Engineer: This site mixes greasy methionines and leucines with arginines and acidic residues, so a binder must cover nonpolar surface while accommodating charge. The target is an anti-sigma factor antagonist from Amycolatopsis acidicola, and the binder is an antibody Fv.

Target: MSEFDEVRSLPVRATDLLRVRREDSASVVVLHFTGDIDLSTAGFLAEQLRLAEESAAPPASLVADLEGVGFLGSAGLMVLARQQEQCERRGIPFLIVGSSRAVVRSIEMAGLETVLRVVPTIQEALAV

Starting design: VH: QVQLQQSGPDVVRPGVSVKISCKGSGYNFDDYFMHWVKQSHAKSLEWIGVIFPFTGQPKYNQKFKGKAAITVDKSSSTAYLELARLTSEDSAIYYCASSPDIGLFEYWGQGTSVTVSS VL: DIVLTQSPATLSVTPGDSVSLSCRASQTVEDYLHWYQQKSHESPRLLIKYVSTLASGIPSRFSGSGSGTDFTLSINSVETEDFGMYFCQQADDLVLTFGAGTKLELK

Predicted structure:
Amino acid sequence: MSEFDEVRSLPVRATDLLRVRREDSASVVVLHFTGDIDLSTAGFLAEQLRLAEESAAPPASLVADLEGVGFLGSAGLMVLARQQEQCERRGIPFLIVGSSRAVVRSIEMAGLETVLRVVPTIQEALAV
Amino acid sequence: QVQLQQSGPDVVRPGVSVKISCKGSGYNFDDYFMHWVKQSHAKSLEWIGVIFPFTGQPKYNQKFKGKAAITVDKSSSTAYLELARLTSEDSAIYYCASSPDIGLFEYWGQGTSVTVSS
Amino acid sequence: DIVLTQSPATLSVTPGDSVSLSCRASQTVEDYLHWYQQKSHESPRLLIKYVSTLASGIPSRFSGSGSGTDFTLSINSVETEDFGMYFCQQADDLVLTFGAGTKLELK
């Protein structure tokens, strides 16, 4: 009955923490991110996307679910743009799930709305 | 440390254009949003627009569309603000400001005074 | 555009006084509200980001509070170097806007 039941005593403000939950199926790898994507966490984002891409074989797709992301800064935007280029070279569809202000406005303000494929729900990402 | 160095003051006639520069140093220029802000004699601050140097794609306050053009030269780590068809209402101090955060003005240039004189 | 209304326009104080500066938004800006200080003949300086987080190097006598539409910058025991203009700024909308400022001056 018991799931993991971890009591964290007090992390120093989790503003720099980023966590991921991975879901794999025959046709898609989904990474669910929660936290902030800034300079201190962008490397973790990049590593998780790289690992998921390596385990995905065409025509499988890669989905980055950013609905749990409270901050998406410039370092994260750079990571997402580079991952899109990498996935294109391998013929792997790369989709971003995001409807929050933190995600949608960051991508738009950076001029990446024509480069990145952003959909508002995981259901839409899975229908591609 | 992050530094933003702007071009010197300009005194110009009505109807001409000016181009203000802002050179960034002490950080990876491509990775930070670059904003431009106008401060008039009433000391009010107005956001003009932003560019992300990695993409080179500016976004503007609608109020300044047709007046302002924001560009970057990544090879020299320099952002530019061009102001067209100047009138006396364009006389102000113009600041560049930078941050990895959208909508936050963490680092500021020293300001560039533009005076439109007939 | 989101209008930010700062009050009072001018606040005259003696060093050692504690003061509060108000910023009210025309609609909710959630916690996307920042504060800047501008001393005479200087560029603005970031004081507080996201309502209540002090920027690097800012003394702890500065604090921010509020939510939604009503925000406050507080200075506990004003020092002579604190005189100048204080601006709030919102980043909830794509169009970024500033308040008109509060001037903090020596009584």

Analyst: Every structure here, like every gain, loss or tie, is a computational estimate rather than a measurement. HC and LC mark the antibody's heavy and light chains, and unmarked residues are the target's. Numbering is sequential along each chain. The parent is the best design so far.

Engineer: Does F to M at HC position 52, with D to T at LC 92 and D to R at LC 93, improve binding, or is it a liability?

Analyst: It's a predicted liability, so the parent stays. In CDR-H2, methionine keeps the ring's contacts with S74 and M78 but trades A110 for L77. In CDR-L3, LC T92 still hydrogen-bonds to R101 but loses the salt bridge, while LC R93 brings positive charge nearby. Poorer charge matching may contribute.

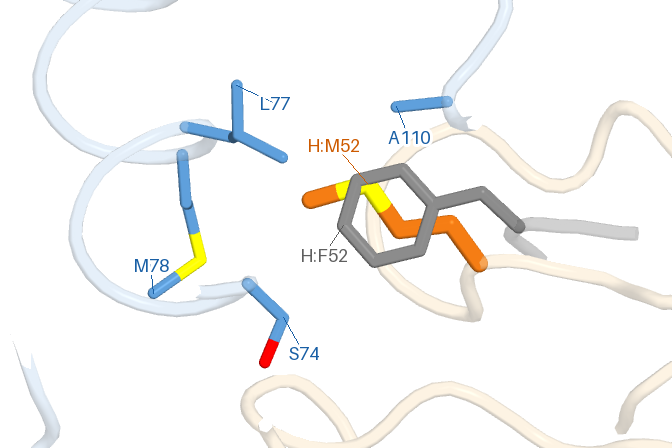
F to M at HC 52, with the old side chain gray, the new one orange, and target S74, L77, M78 and A110 blue. Throughout, dashed lines are the polar contacts of just the one model drawn; some don't hold up in repeat predictions, and the text doesn't count them.

Engineer: Does a variant with V to I at HC 50, F to Y at HC 52 and K to Y at HC 59 outperform the parent?

Analyst: No, it's predicted to underperform badly. In the parent, HC V50 and HC K59 touch M109, and the lysine pairs with E113. Extra bulk might crowd CDR-H2, but the variant cannot be placed reliably, so its contacts offer no explanation.

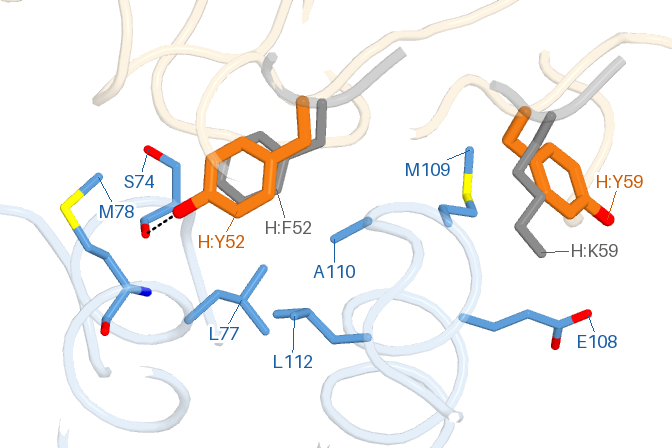
F to Y at HC 52 and K to Y at HC 59, with target M78, E108, M109 and A110.

Engineer: Should F to H at HC 52, with Y to F at LC 50, go into affinity maturation?

Analyst: No, the pair seems to undermine predicted binding. Histidine keeps M78 and A110 and hydrogen-bonds to S74, while LC 50, in CDR-L2, only grazes F71 either way. A polar ring may suit this greasy patch poorly.

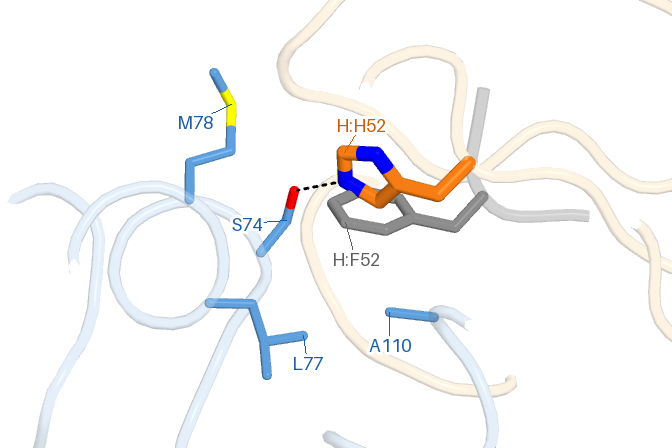
F to H at HC 52, with target S74, L77, M78 and A110.

Engineer: Does F to L at HC 52 alone make a poorer binder?

Analyst: No, an equivalent one in the predictions, so phenylalanine stays. Leucine retains only the A110 contact, suggesting that an aromatic ring is dispensable here.

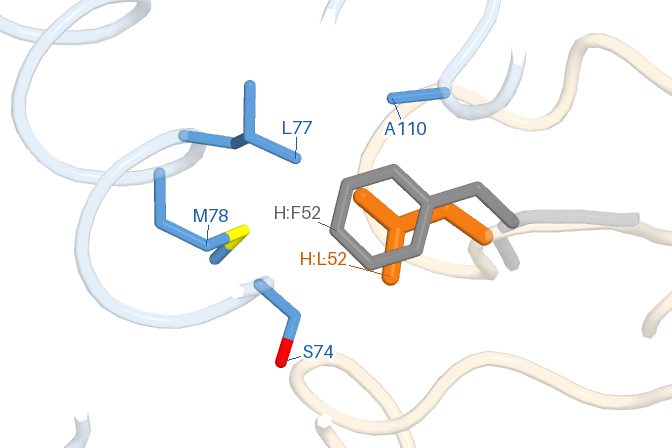
F to L at HC 52, with target S74, L77, M78 and A110.

Engineer: Describe how the variant with D to M at HC 31 binds compared with the parent.

Analyst: It's predicted to bind more tightly and becomes the parent. This CDR-H1 residue keeps its backbone hydrogen bond to S74 and its contact with M78, and now reaches A75. A nonpolar side chain probably covers this helical surface better than a carboxylate, which is costly to take out of water.

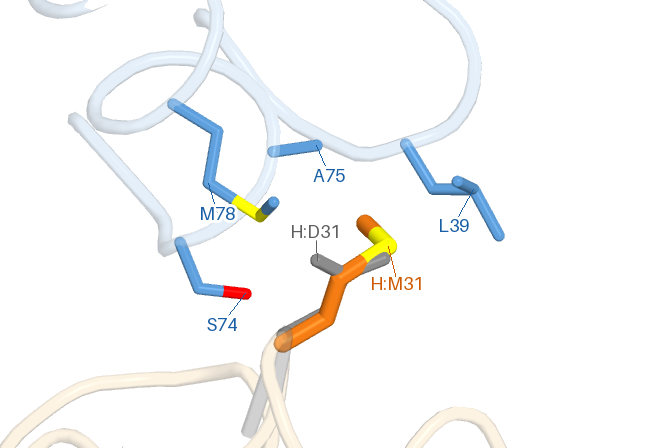
D to M at HC 31, with target L39, S74, A75 and M78.

Engineer: Is a variant with F to L at HC 52 and Y to S at LC 32 a stronger binder?

Analyst: No, it's expected to bind about as well, and the parent stays. Leucine again touches just A110. In CDR-L1, serine gives up the tyrosine's contact with R105, apparently at little cost.

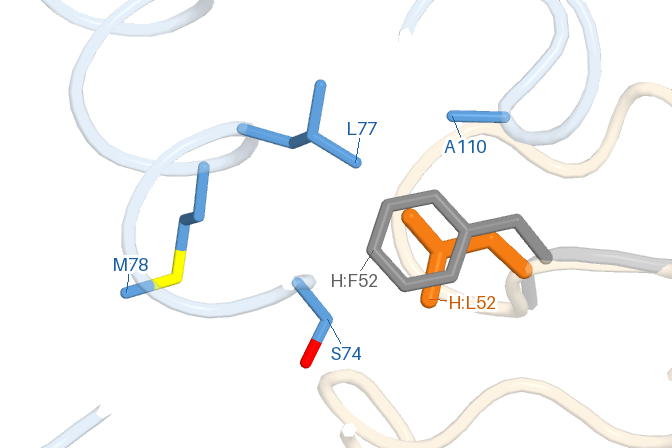
F to L at HC 52, beside target S74, L77, M78 and A110.

Engineer: Do F to V at HC 33, F to I at HC 54 and L to A at LC 96 improve binding, or are they a liability?

Analyst: Together they're a predicted liability. HC F33, in CDR-H1, lies against S74, L77, M109 and A110, whereas valine only brushes S74. HC I54 keeps M78 but loses A81, and LC A96 loses a faint M109 contact. Reduced nonpolar coverage is a plausible cause, though no change is isolated.

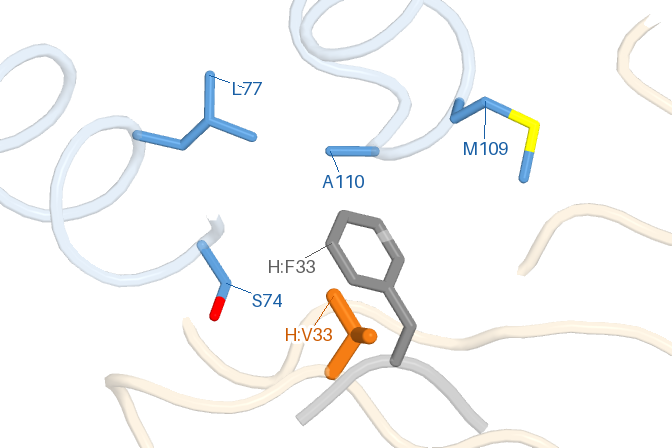
F to V at HC 33, with target S74, L77, M109 and A110.

Engineer: Does a variant with I to L at HC 102, L to V at LC 94 and L to G at LC 96 outperform the parent?

Analyst: No, their computed binding is alike, and the parent stays. In CDR-H3, HC L102 keeps R105 and M109 but loses S106. The shortened CDR-L3 residues let go of R105, E108 and M109, so those light-chain contacts seem expendable here.

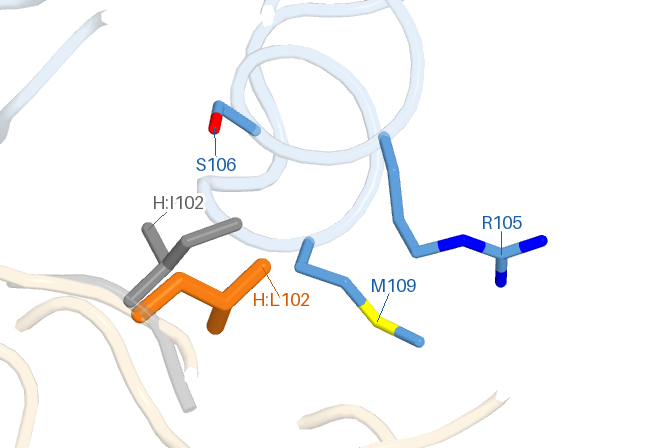
I to L at HC 102, with target R105, S106 and M109.

Engineer: Should T to N at HC 55 and P to E at HC 100 go into affinity maturation?

Analyst: Yes, they seem to boost predicted binding, and both join the parent. HC N55 keeps the hydrogen bond to the A110 backbone but loses L112. HC E100, in CDR-H3, preserves the backbone bond with S74, touches L39 and hydrogen-bonds to its backbone. That hold on the loop may outweigh repulsion from nearby D38, though the credit belongs to the pair.

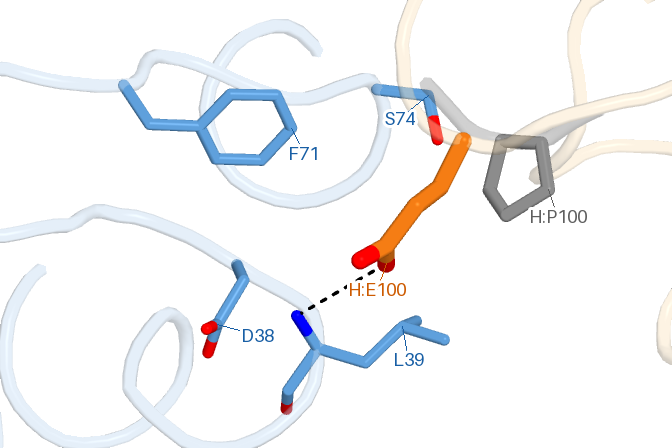
P to E at HC 100, with target D38, L39, F71 and S74.

Engineer: Do K to V at HC 59, Y to N at LC 32 and A to Y at LC 91 make a poorer binder?

Analyst: Yes, poorer by prediction. HC V59 keeps M109 but cannot pair with E113. LC N32 loses R101, and LC Y91 exchanges a backbone hydrogen bond to R105 for contact with M109. The salt bridge from LC E30 to R101 also disappears, so several polar losses may add up.

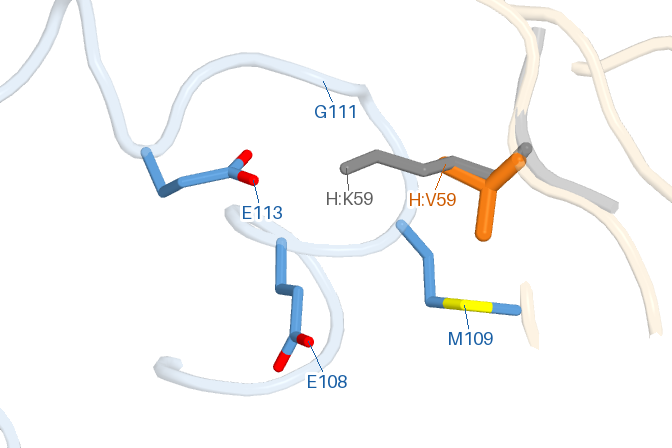
K to V at HC 59, with target E108, M109, G111 and E113.

Engineer: Describe binding after D to E at HC 30, I to H at HC 102 and L to Y at LC 96.

Analyst: It's modelled as tighter than the parent's, and all three carry forward. In CDR-H1, aspartate only skims M78, while the longer HC E30 rests against it and forms a salt bridge with R82. HC H102 adds R105 to its S106 and M109 contacts, and LC Y96 keeps M109. Better reach may help, but this round cannot separate the contributions.

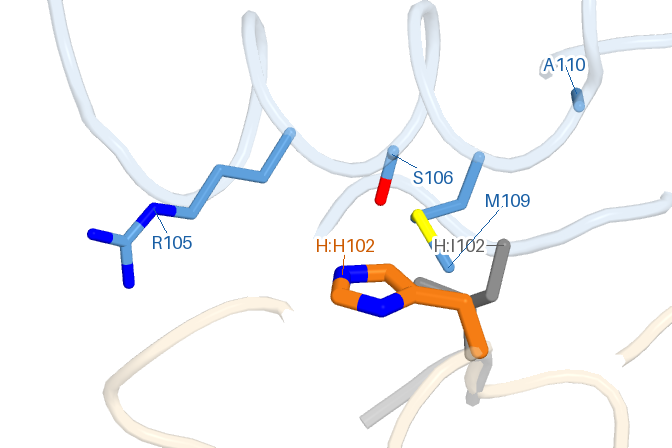
I to H at HC 102, with target R105, S106, M109 and A110.

Engineer: Is a variant with K to I at HC 59, D to E at HC 101 and D to S at LC 93 a stronger binder?

Analyst: No, it's predicted to be far weaker. HC I59 keeps M109 but loses the E113 salt bridge. HC 101 still touches F71, and LC 93 still grazes R105. A few neighbouring contacts fade too, but these differences don't explain so large a drop.

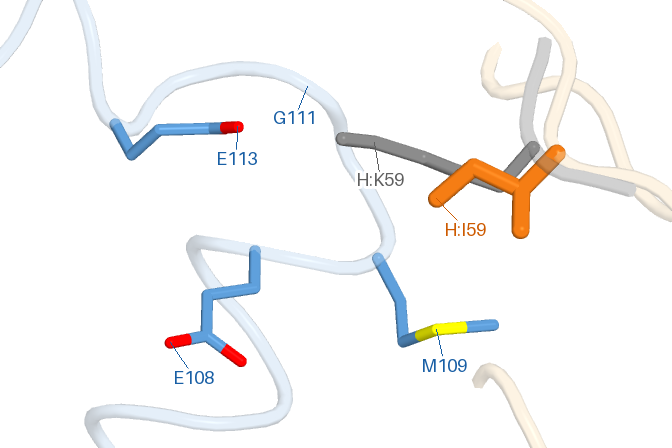
K to I at HC 59, with target E108, M109, G111 and E113.

Engineer: Do K to W at HC 59 and L to Q at LC 94 improve binding, or are they a liability?

Analyst: Neither; they're computed as neutral, and the parent stays. LC Q94 keeps R105 but loses E108 and M109. Tryptophan touches M109 without the E113 salt bridge, so that bridge appears replaceable. Perhaps a broad ring compensates where valine and isoleucine cannot, although tyrosine fares badly alongside other changes.

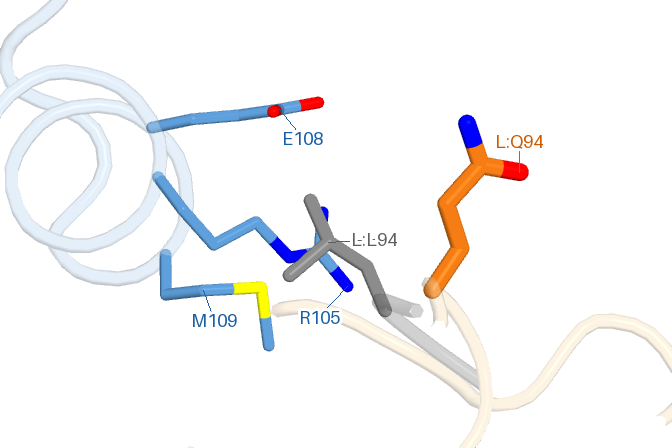
L to Q at LC 94, with target R105, E108 and M109.

Engineer: Does a variant with F to W at HC 33, N to D at HC 55 and D to G at LC 92 outperform the parent?

Analyst: No, it's predicted to underperform. HC W33 trades S74 for M109, HC D55 loses the hydrogen bond to A110, and LC G92 loses the R101 salt bridge and the bond to R105. HC E30 also parts from R82. Any of these could contribute.

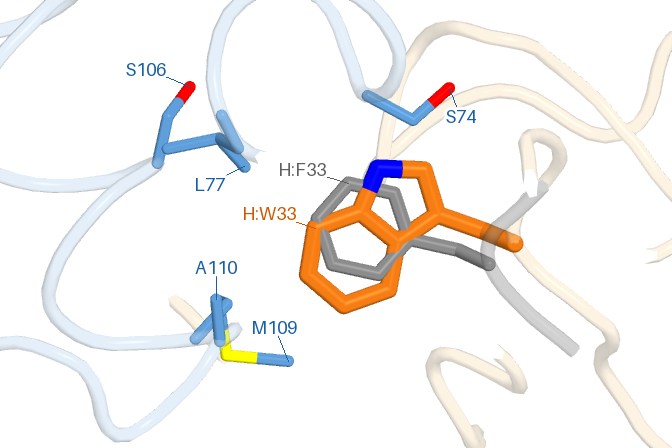
F to W at HC 33, with target S74, L77, S106, M109 and A110.

Engineer: Which design comes out best overall?

Analyst: The one carrying HC E30, HC M31, HC N55, HC E100, HC H102 and LC Y96. Its predicted binding is far better than the starting design's, and its interface is modelled with confidence.

Final design: VH: QVQLQQSGPDVVRPGVSVKISCKGSGYNFEMYFMHWVKQSHAKSLEWIGVIFPFNGQPKYNQKFKGKAAITVDKSSSTAYLELARLTSEDSAIYYCASSEDHGLFEYWGQGTSVTVSS VL: DIVLTQSPATLSVTPGDSVSLSCRASQTVEDYLHWYQQKSHESPRLLIKYVSTLASGIPSRFSGSGSGTDFTLSINSVETEDFGMYFCQQADDLVYTFGAGTKLELK

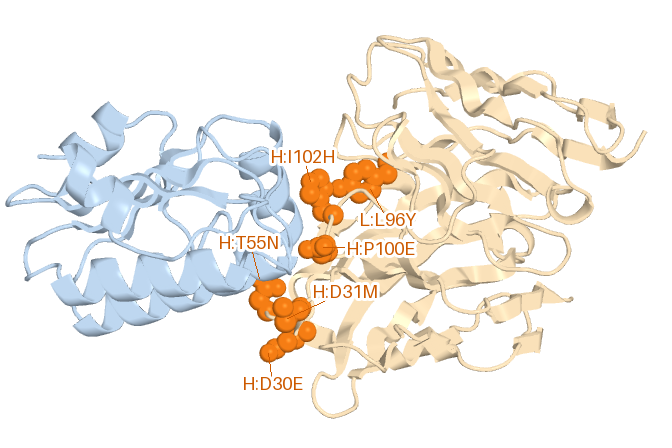
The final complex, with the target pale blue, the binder pale orange, and side chains that differ from the start as orange spheres.

Engineer: What does this target want from a binder?

Analyst: The predictions favor nonpolar cover over A75, L77, M78 and A110: methionine at HC 31, the only isolated gain, phenylalanine at HC 33 and HC 54, and phenylalanine or leucine at HC 52.

Around that core, grouped changes favor glutamate at HC 30 for R82, glutamate at HC 100 for the L39 backbone, a hydrogen-bond donor at HC 55, and aspartate at LC 92 for R101. Histidine at HC 102, tyrosine at LC 96 and lysine or tryptophan at HC 59 suit the M109 region.

The predictions argue against resizing HC 33, polar rings at HC 52, beta-branched residues at HC 59 and removing the charge at LC 92, though each warning rests on changes made in combination.